# Editing a nanobody against a NIPSNAP family protein

The target was a NIPSNAP family protein from an Acidimicrobiia bacterium.

Target sequence: MAFYEYRRYQVVHGRMEELKDRFAEATIPMWKKAGIEPVAFFEPRIGDPNVLHYLLKWDDLGRREEIWEAFRVNPEWAAARKKSEENGPLLEGMTNEIWVPTDFSPMG

Starting nanobody, numbered sequentially along the chain: EVQLVESGGGLVQAGGSLRLSCAASGSIFDDATMGWYRQAPGKQRVVVASITDTGGARYSNSVKGRFTISRDNAKNTVYLQMNSLKPEDTAVYYCWLFEEFGDQYWGQGTQVTVSS

The predicted pose of the binder on its target:
Amino acid sequence: MAFYEYRRYQVVHGRMEELKDRFAEATIPMWKKAGIEPVAFFEPRIGDPNVLHYLLKWDDLGRREEIWEAFRVNPEWAAARKKSEENGPLLEGMTNEIWVPTDFSPMG
Amino acid sequence: EVQLVESGGGLVQAGGSLRLSCAASGSIFDDATMGWYRQAPGKQRVVVASITDTGGARYSNSVKGRFTISRDNAKNTVYLQMNSLKPEDTAVYYCWLFEEFGDQYWGQGTQVTVSS
């Protein structure tokens, strides 16, 4: 059974391109090595332009906790985060939800 | 798992100063960002200031030059020095702790009231 983690980043105004660069160059490659499966990333065409929406896929929520715990202490990630935030935070906040597909969902 | 306790709010006349403190306890990652949000009556909670574990700080435009955020990592405590207070600064101030790949935590809030 697949679980999807929706994540919503509230981005500091003017810092979206820095965040996207960090995702493309560091975060996503490191996530894939760590067993974190990114599904999709979206910026609103209509809505709050300072929000990034994305989905991750998980096969097991217990494994999710272990993988996140290991990723947070990864020194390569720590270096990338510190570099990206040397002039202050990129984010004003994050919310997340864990979703279960409905029976009628094409994504399952 | 993380508890945030604010202190230092109260009633002050316009032009005055207050210093807010927020102590964090529990299972805190060393790289957490801390900060302050506020919510005025009938309005949404908005960012005031935030600070990274290495001291990089950000301020909303409405408080730049008047408020200073700082932190003591040994005590897991964040401070907000509020100078030149205006009636428009009247709000409930919330301590905030954010871990990008962990959780987000809020304090219970402390009232700041600035009289004219």
């Amino acid at each position: 059974m697949a679980f999807y983690e929706y994540r919503r980043y509230q981005v500091v105004h003017g810092r979206m391109e820095e965040l996207k660069d960090r995702f493309a160059e560091a975060t996503i490659p490191m996530w894939k090595k760590a067993g974190i499966e990114p599904v999709a990333f979206f910026e609103p065409r209509i809505g709050d332009p300072n929000v990034l929406h994305y989905l991750l896929k998980w096969d097991d929520l217990g494994r999710r906790e272990e993988i996140w715990e290991a990723f947070r202490v990864n020194p390569e990630w720590a270096a990338a985060r510190k570099k990206s935030e040397e002039n202050g935070p990129l984010l004003e906040g994050m919310t997340n939800e864990i979703w279960v597909p409905t029976d009628f969902s094409p994504m399952g | 798992e993380v508890q945030l306790v604010e202190s230092g709010g109260g009633l002050v006349q316009a032009g005055g100063s207050l210093r807010l403190s927020c102590a964090a306890s529990g299972s805190i990652f060393d790289d957490a960002t801390m900060g302050w949000y506020r919510q005025a009556p009938g309005k949404q909670r908005v960012v005031v200031a935030s600070i990274t574990d290495t001291g990089g700080a950000r301020y909303s435009n409405s408080v730049k030059g008047r408020f200073t955020i700082s932190r003591d990592n040994a005590k897991n405590t964040v401070y907000l020095q509020m100078n030149s207070l205006k009636p428009e600064d009247t709000a409930v101030y919330y301590c905030w702790l954010f871990e990008e790949f962990g959780d987000q935590y809020w304090g219970q809030g402390t009232q700041v009231t600035v009289s004219s």

However plausible, the structures and binding effects described here were predicted rather than measured.

## 1. Binder positions 98 and 101

Two CDR3 edits, F to Q at positions 98 and 101, ranked worse than the starting nanobody, which served as the reference. Binder F101 had nestled among target W31, W68, F71, R72 and W77, but glutamine kept only W68 and R72 of these. Binder Q98 lost target L91. Both glutamines formed new hydrogen bonds, which apparently could not repay the lost nonpolar contact.

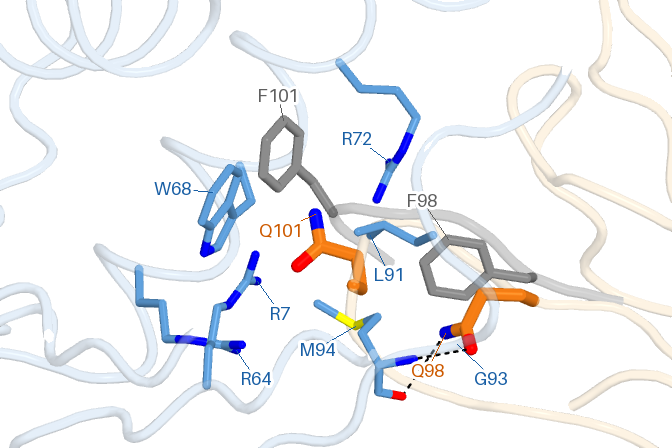
F to Q at positions 98 and 101 near target W68, R72, L91 and M94, with old side chains gray, new ones orange and target residues blue. Throughout, dashed lines are the polar contacts of just the one model drawn; the text counts only contacts that most of the models share.

## 2. Binder positions 56 and 104

G to A at position 56 with Q to K at position 104 was predicted to destabilize the complex. Binder A56, in CDR2, only grazed the target from E85 to P89. In CDR3, K104 gained a hydrogen bond to the backbone of target E92, while binder W96 lost its contact with that residue. This may have been a poor exchange, though neither edit was tested alone.

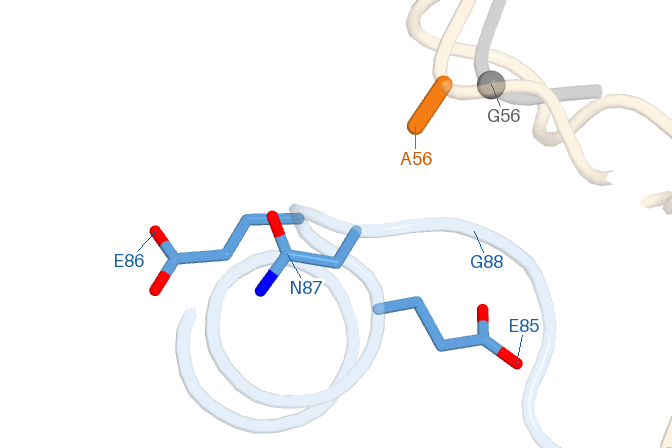
G to A at position 56, beside target E85, E86, N87 and G88.

## 3. Binder positions 52, 98 and 100

This design combined T to S at position 52, F to Y at position 98 and E to L at position 100, and ranked about level with the reference. Binder S52 touched target E85 in place of G88 and P89, and Y98 kept the phenylalanine's contacts. In CDR3, L100 gave up a salt bridge to target R22 and a hydrogen bond to Y9, but met W77 and removed a negative charge near E85. Gains and losses may have cancelled, and the edits were not kept.

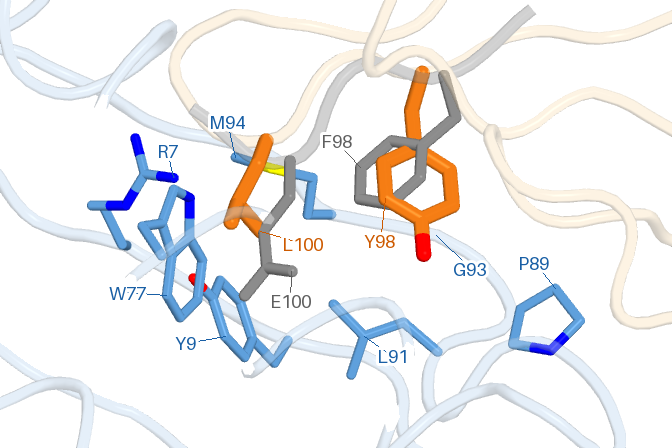
E to L at position 100 and F to Y at position 98, with target R7, Y9, W77, L91 and M94.

## 4. Binder positions 56 and 98

Pairing G to L at position 56 with F to Y at position 98 gave a worse ranking. Binder L56 settled against target G88 and P89, but Y98 lost target L91. Binder T33 also left target P89, and the links from binder D31 to target R81 and from framework Y37 to the target E92 backbone broke. The bulky leucine may have made its contact at its neighbours' expense.

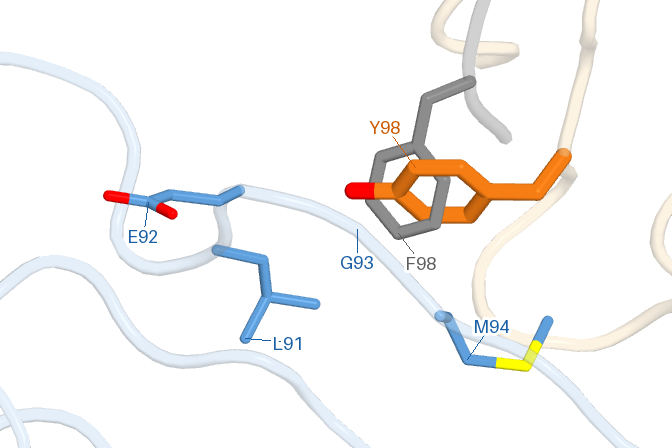
F to Y at position 98, alongside target L91, E92, G93 and M94.

## 5. Binder position 53

On its own, D to A at position 53 was predicted to destabilize the complex. This CDR2 aspartate had formed a salt bridge with target R81, whereas the short, uncharged alanine found no lasting partner. With no other contact changing, the lost charge pair was the likeliest cause.

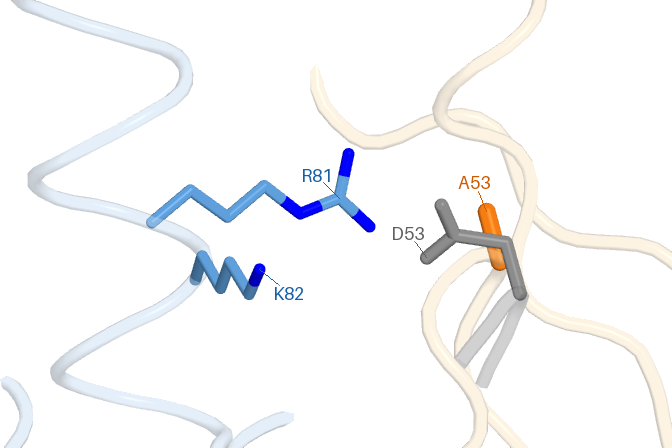
D to A at position 53, near target R81 and K82.

## 6. Binder positions 29 and 101

F to Y at position 29 and F to V at position 101 together ranked worse. In CDR1, Y29 added a hydrogen bond to target E69. Binder V101 stayed in the target's aromatic cluster but fell short of W31. The nanobody shifted, separating its T33 from target P89 and its Y37 from the target E92 backbone. Valine may have been too small to fill the site as a ring did.

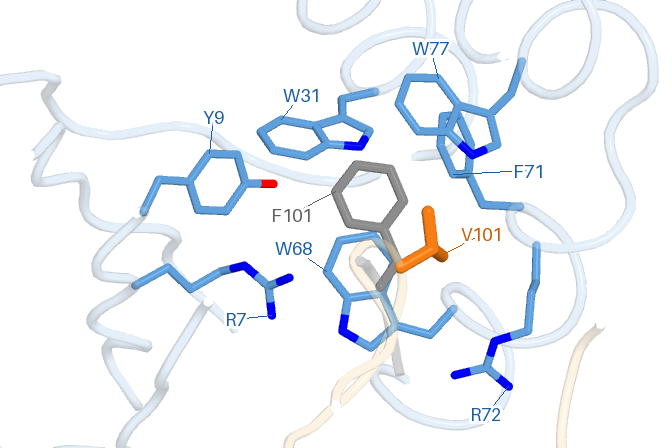
F to V at position 101, among target W31, W68, F71, R72 and W77.

## 7. Binder positions 50, 96 and 100

A large destabilization was predicted for S to D at position 50, W to F at position 96 and E to Q at position 100. Binder D50 reached target P89, but the smaller ring of F96 lost target E92. Binder Q100 kept its backbone hydrogen bond to target R7 while losing Y9, L91 and the R22 salt bridge. Unlike leucine in design 3, it gained nothing in return, which may explain part of the drop.

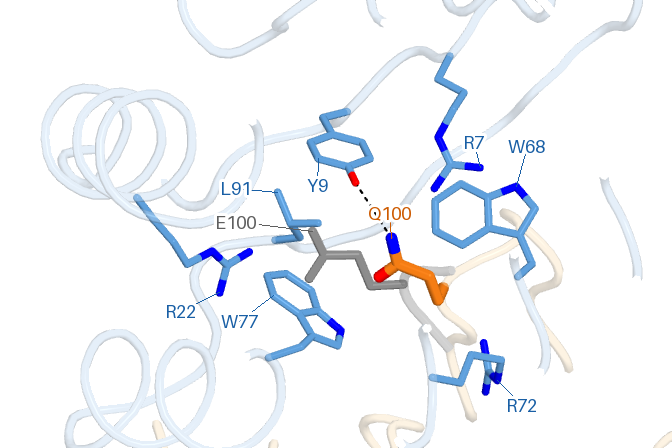
E to Q at position 100, with target R7, Y9, R22 and L91.

## 8. Binder position 98

The single edit F to H at position 98 ranked worse than the reference. Histidine still lay against target L91 and M94 but no longer met G93. Leucine and methionine offer a greasy surface, which probably suited the polar imidazole less well than the phenyl ring.

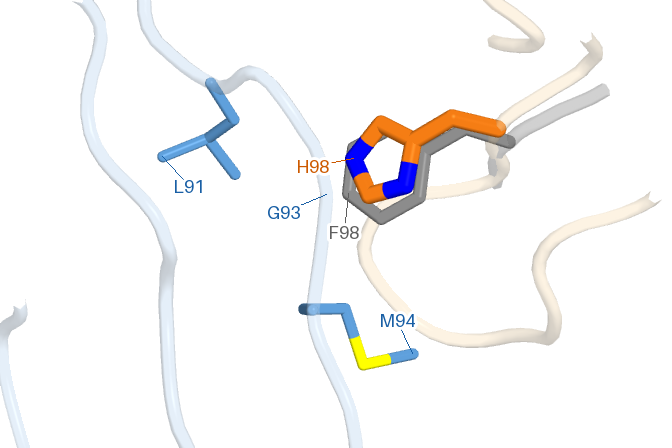
F to H at position 98, beside target L91, G93 and M94.

## 9. Binder position 104

With Q to W at position 104, the design ranked far worse. The glutamine had only brushed target G93 and M94. Tryptophan pressed against target E92 and G93, and binder W96 lost its own hold on E92. Design 2 had shown the same loss, suggesting that a residue reaching target E92 from here competed with binder W96.

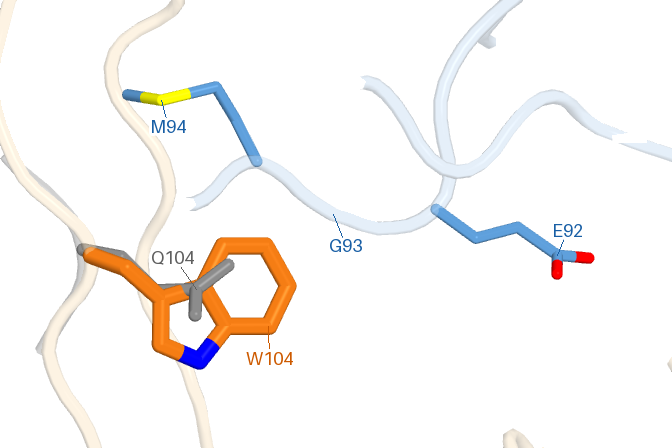
Q to W at position 104, with target E92, G93 and M94.

## 10. Binder position 102

G to T at position 102, in CDR3, was predicted to destabilize the complex greatly. Binder T102 and E99 both gained contact with target R72, and binder D103 hydrogen-bonded to target N96, while binder T33 lost target P89. These contacts did not explain so large a penalty. Glycine may have allowed a loop shape that a branched residue could not easily adopt.

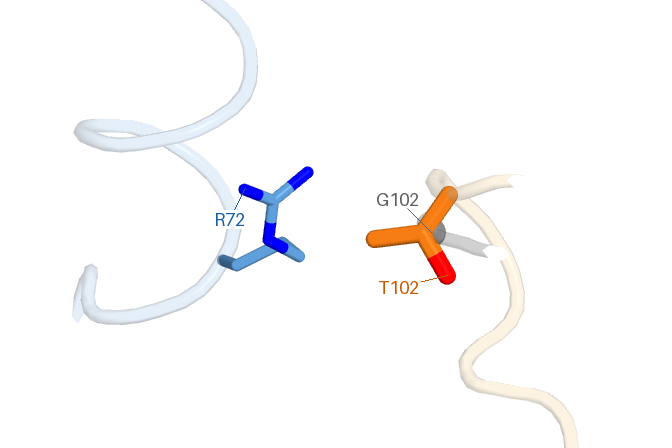
G to T at position 102, next to target R72.

## 11. Binder positions 29 and 52

The design carrying F to Y at position 29 and T to K at position 52 ranked worse. Binder Y29 again bonded to target E69. Binder K52 formed a salt bridge with target E85, but also brought its positive charge close to target R81, which lost its bridge to binder D31. Binder T33 and Y37 let go of target P89 and E92, so the new polar bonds seemed to cost more than they supplied.

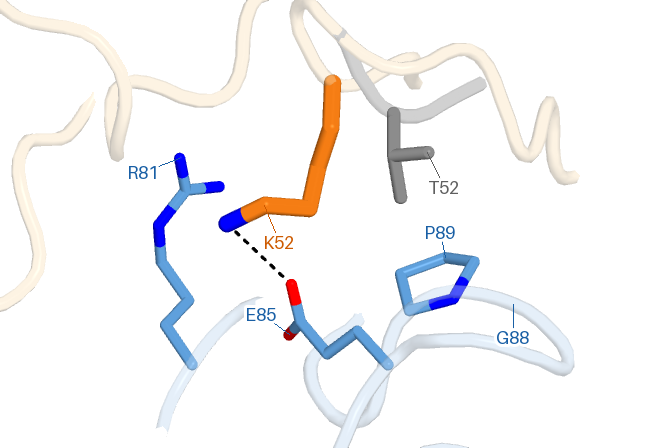
T to K at position 52, with target R81, E85, G88 and P89.

## 12. Binder position 101

F to D at position 101 ranked far worse. Aspartate made a salt bridge with target R72 and a hydrogen bond with W77, but abandoned the ring's close fit against W31, W68, F71 and W77. Placing a charge among aromatic side chains means stripping water from it, a cost the new bonds probably could not cover.

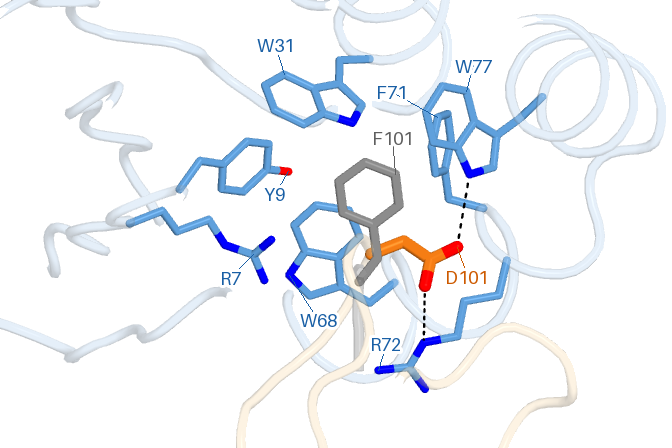
F to D at position 101, among target W31, W68, F71, R72 and W77.

## 13. Binder positions 53 and 58

Predicted stability was essentially unchanged by D to Q at position 53 with R to M at position 58, so the reference stayed. Binder Q53 lost the salt bridge to target R81, but binder E100 picked one up. In CDR2, M58 touched target V12 as arginine had. Either the replacement bridge or the removal of charge beside that valine could have offset the loss seen in design 5.

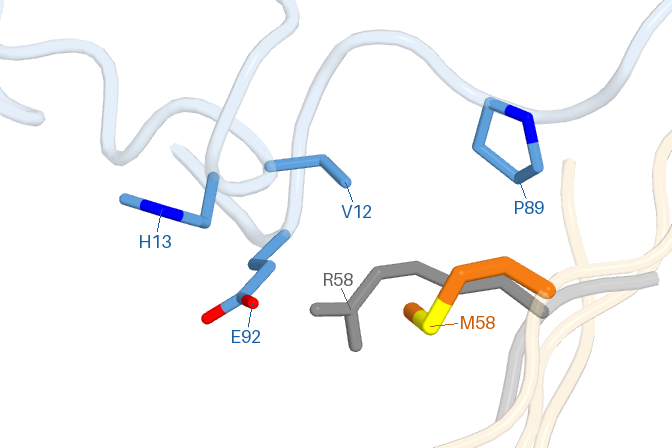
R to M at position 58, near target V12, H13, P89 and E92.

## 14. Binder position 58

R to N at position 58 ranked better, and this design became the reference. Arginine had rested against target V12, whereas asparagine only skimmed V12 and P89. No new contact explained the gain. Perhaps a long, charged side chain had been costly to hold beside a nonpolar residue, a reading that also fitted design 13.

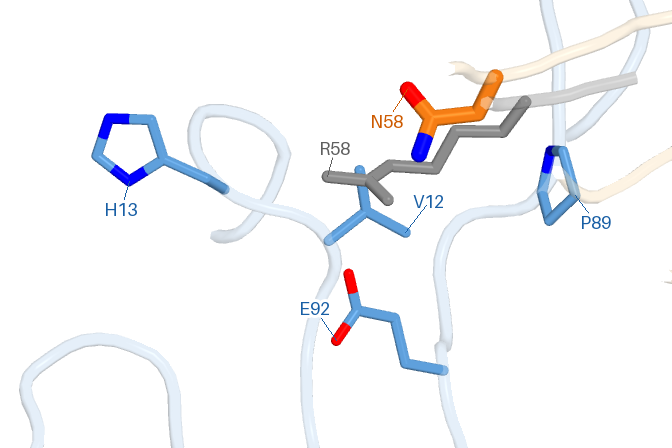
R to N at position 58, near target V12, H13, P89 and E92.

## 15. Binder positions 33, 56 and 99

T to V at position 33, G to A at position 56 and E to Q at position 99 were together predicted to stabilize the complex, and all joined N58 in the reference. Contacts hardly changed: V33 in CDR1 stayed on target P89, binder A56 lightly touched the same loop, and Q99 in CDR3 still had no steady partner. Valine trades a hydroxyl for a methyl, which may have suited the proline ring, but no single edit could be credited.

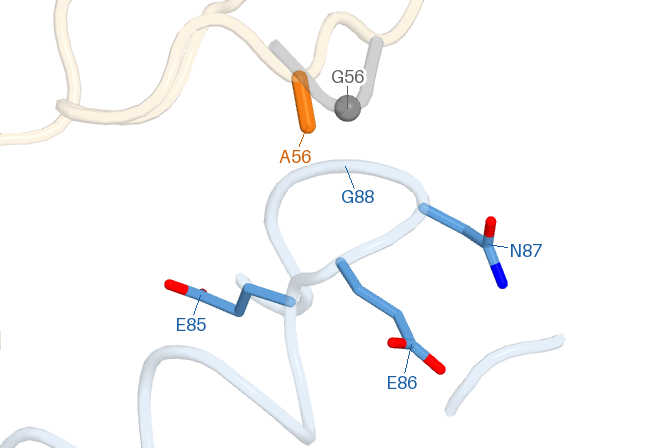
G to A at position 56, beside target E85, E86, N87 and G88.

## 16. Binder position 52

Tried alone on the updated reference, T to K at position 52 ranked far worse. As in design 11, lysine paired with target E85 while approaching the positive R81. The nanobody moved, and its V33 and Y37 lost target P89 and E92 respectively. This repeated pattern suggested that a long cation fitted poorly where a small, neutral threonine had sat.

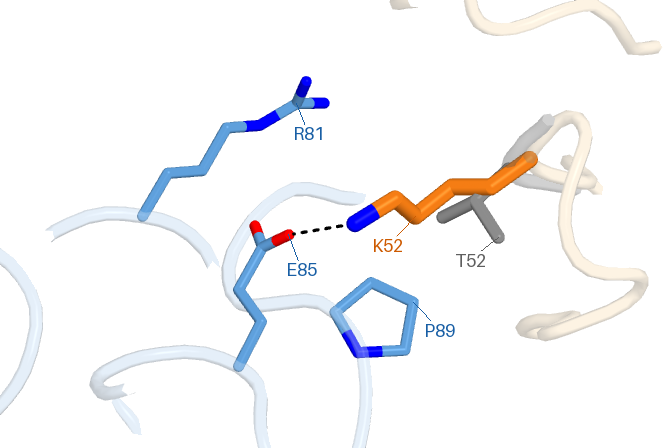
T to K at position 52, with the old binder laid onto the new pose near target R81, E85 and P89.

## 17. Binder positions 57 and 98

A better ranking followed A to T at position 57 with F to L at position 98, and both edits were carried forward. In CDR2, T57 remained at the fringe of target N87 to P89. Binder L98 held target L91 and M94 without G93, just as histidine had, hinting that nonpolar character mattered more than a ring. Binder D31 also regained a salt bridge to target R81, while binder T52 and E100 lost target G88 and W77. Each edit's share remained unknown.

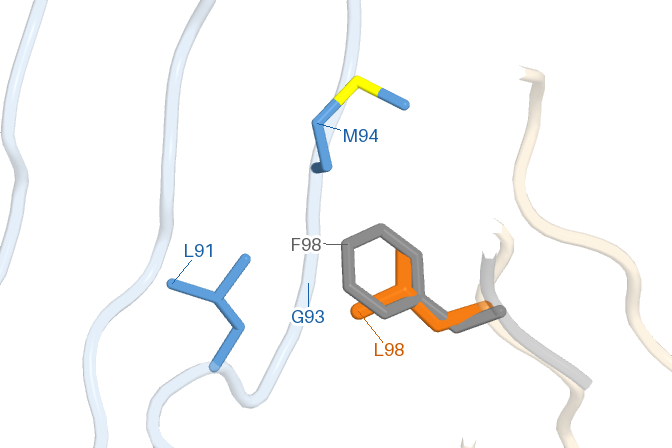
F to L at position 98, beside target L91, G93 and M94.

## 18. Binder positions 50 and 53

S to K at position 50 plus D to S at position 53 was predicted to destabilize the complex severely. In CDR2, K50 reached target P89 and E92 and bonded to the L91 backbone, but framework V47 lost target E92. Binder S53 gave up the salt bridge to target R81. That loss, perhaps with crowding by the lysine, seemed to outweigh the added contacts.

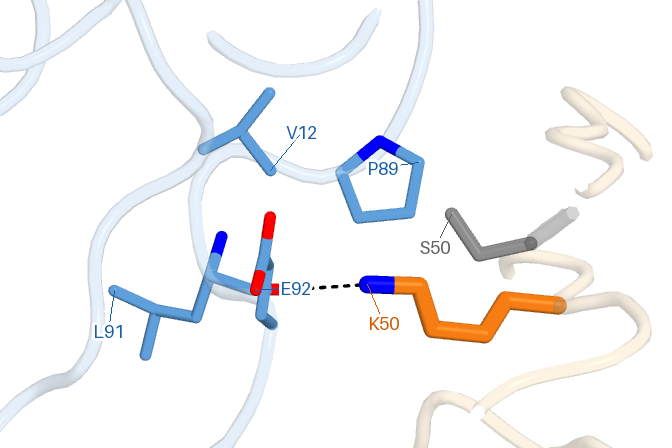
S to K at position 50, with target V12, P89, L91 and E92.

## The resulting nanobody

Design 17 was the best overall, ranking far better than the start, with a confidently predicted interface. It carried T to V at position 33, G to A at position 56, A to T at position 57, R to N at position 58, F to L at position 98 and E to Q at position 99.

Final sequence: EVQLVESGGGLVQAGGSLRLSCAASGSIFDDAVMGWYRQAPGKQRVVVASITDTGATNYSNSVKGRFTISRDNAKNTVYLQMNSLKPEDTAVYYCWLLQEFGDQYWGQGTQVTVSS

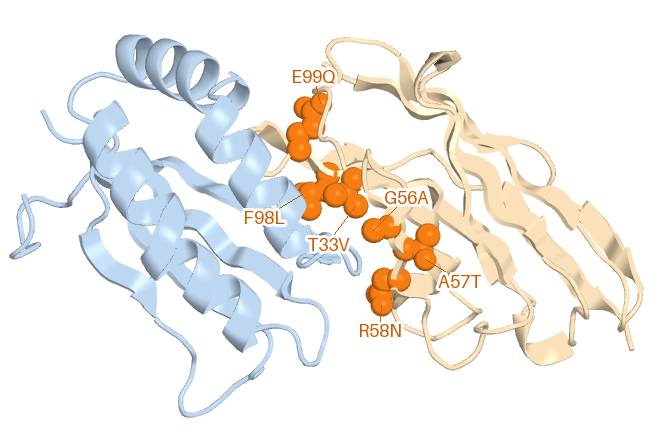
The final complex, with the target pale blue, the binder pale orange and side chains that differ from the start as orange spheres.

## What this target wants from a binder

The predictions favored a nonpolar core in CDR3: phenylalanine at position 101 against target W31, W68, F71 and W77, and leucine or phenylalanine at position 98 against target L91 and M94. Around it, acidic binder residues met target arginines, with D31 and D53 at R81 and E100 at R22. Designs lacking the acid at position 53 or 100 held level only when other contacts appeared.

Along the target's loop, the favored designs kept binder V33 and T52 on P89, and binder Y37 and W96 on E92. Compact, uncharged side chains suited binder positions 50, 52, 56, 57 and 58, and glycine was preferred to threonine at position 102.

The predictions argued against polar residues at binder position 101, histidine or glutamine at 98, lysine at 50 or 52, and large side chains at 56 or 104, though several of these were seen only in combination. Added contacts often came with the loss of existing ones, whereas the designs that ranked better left the interface largely intact.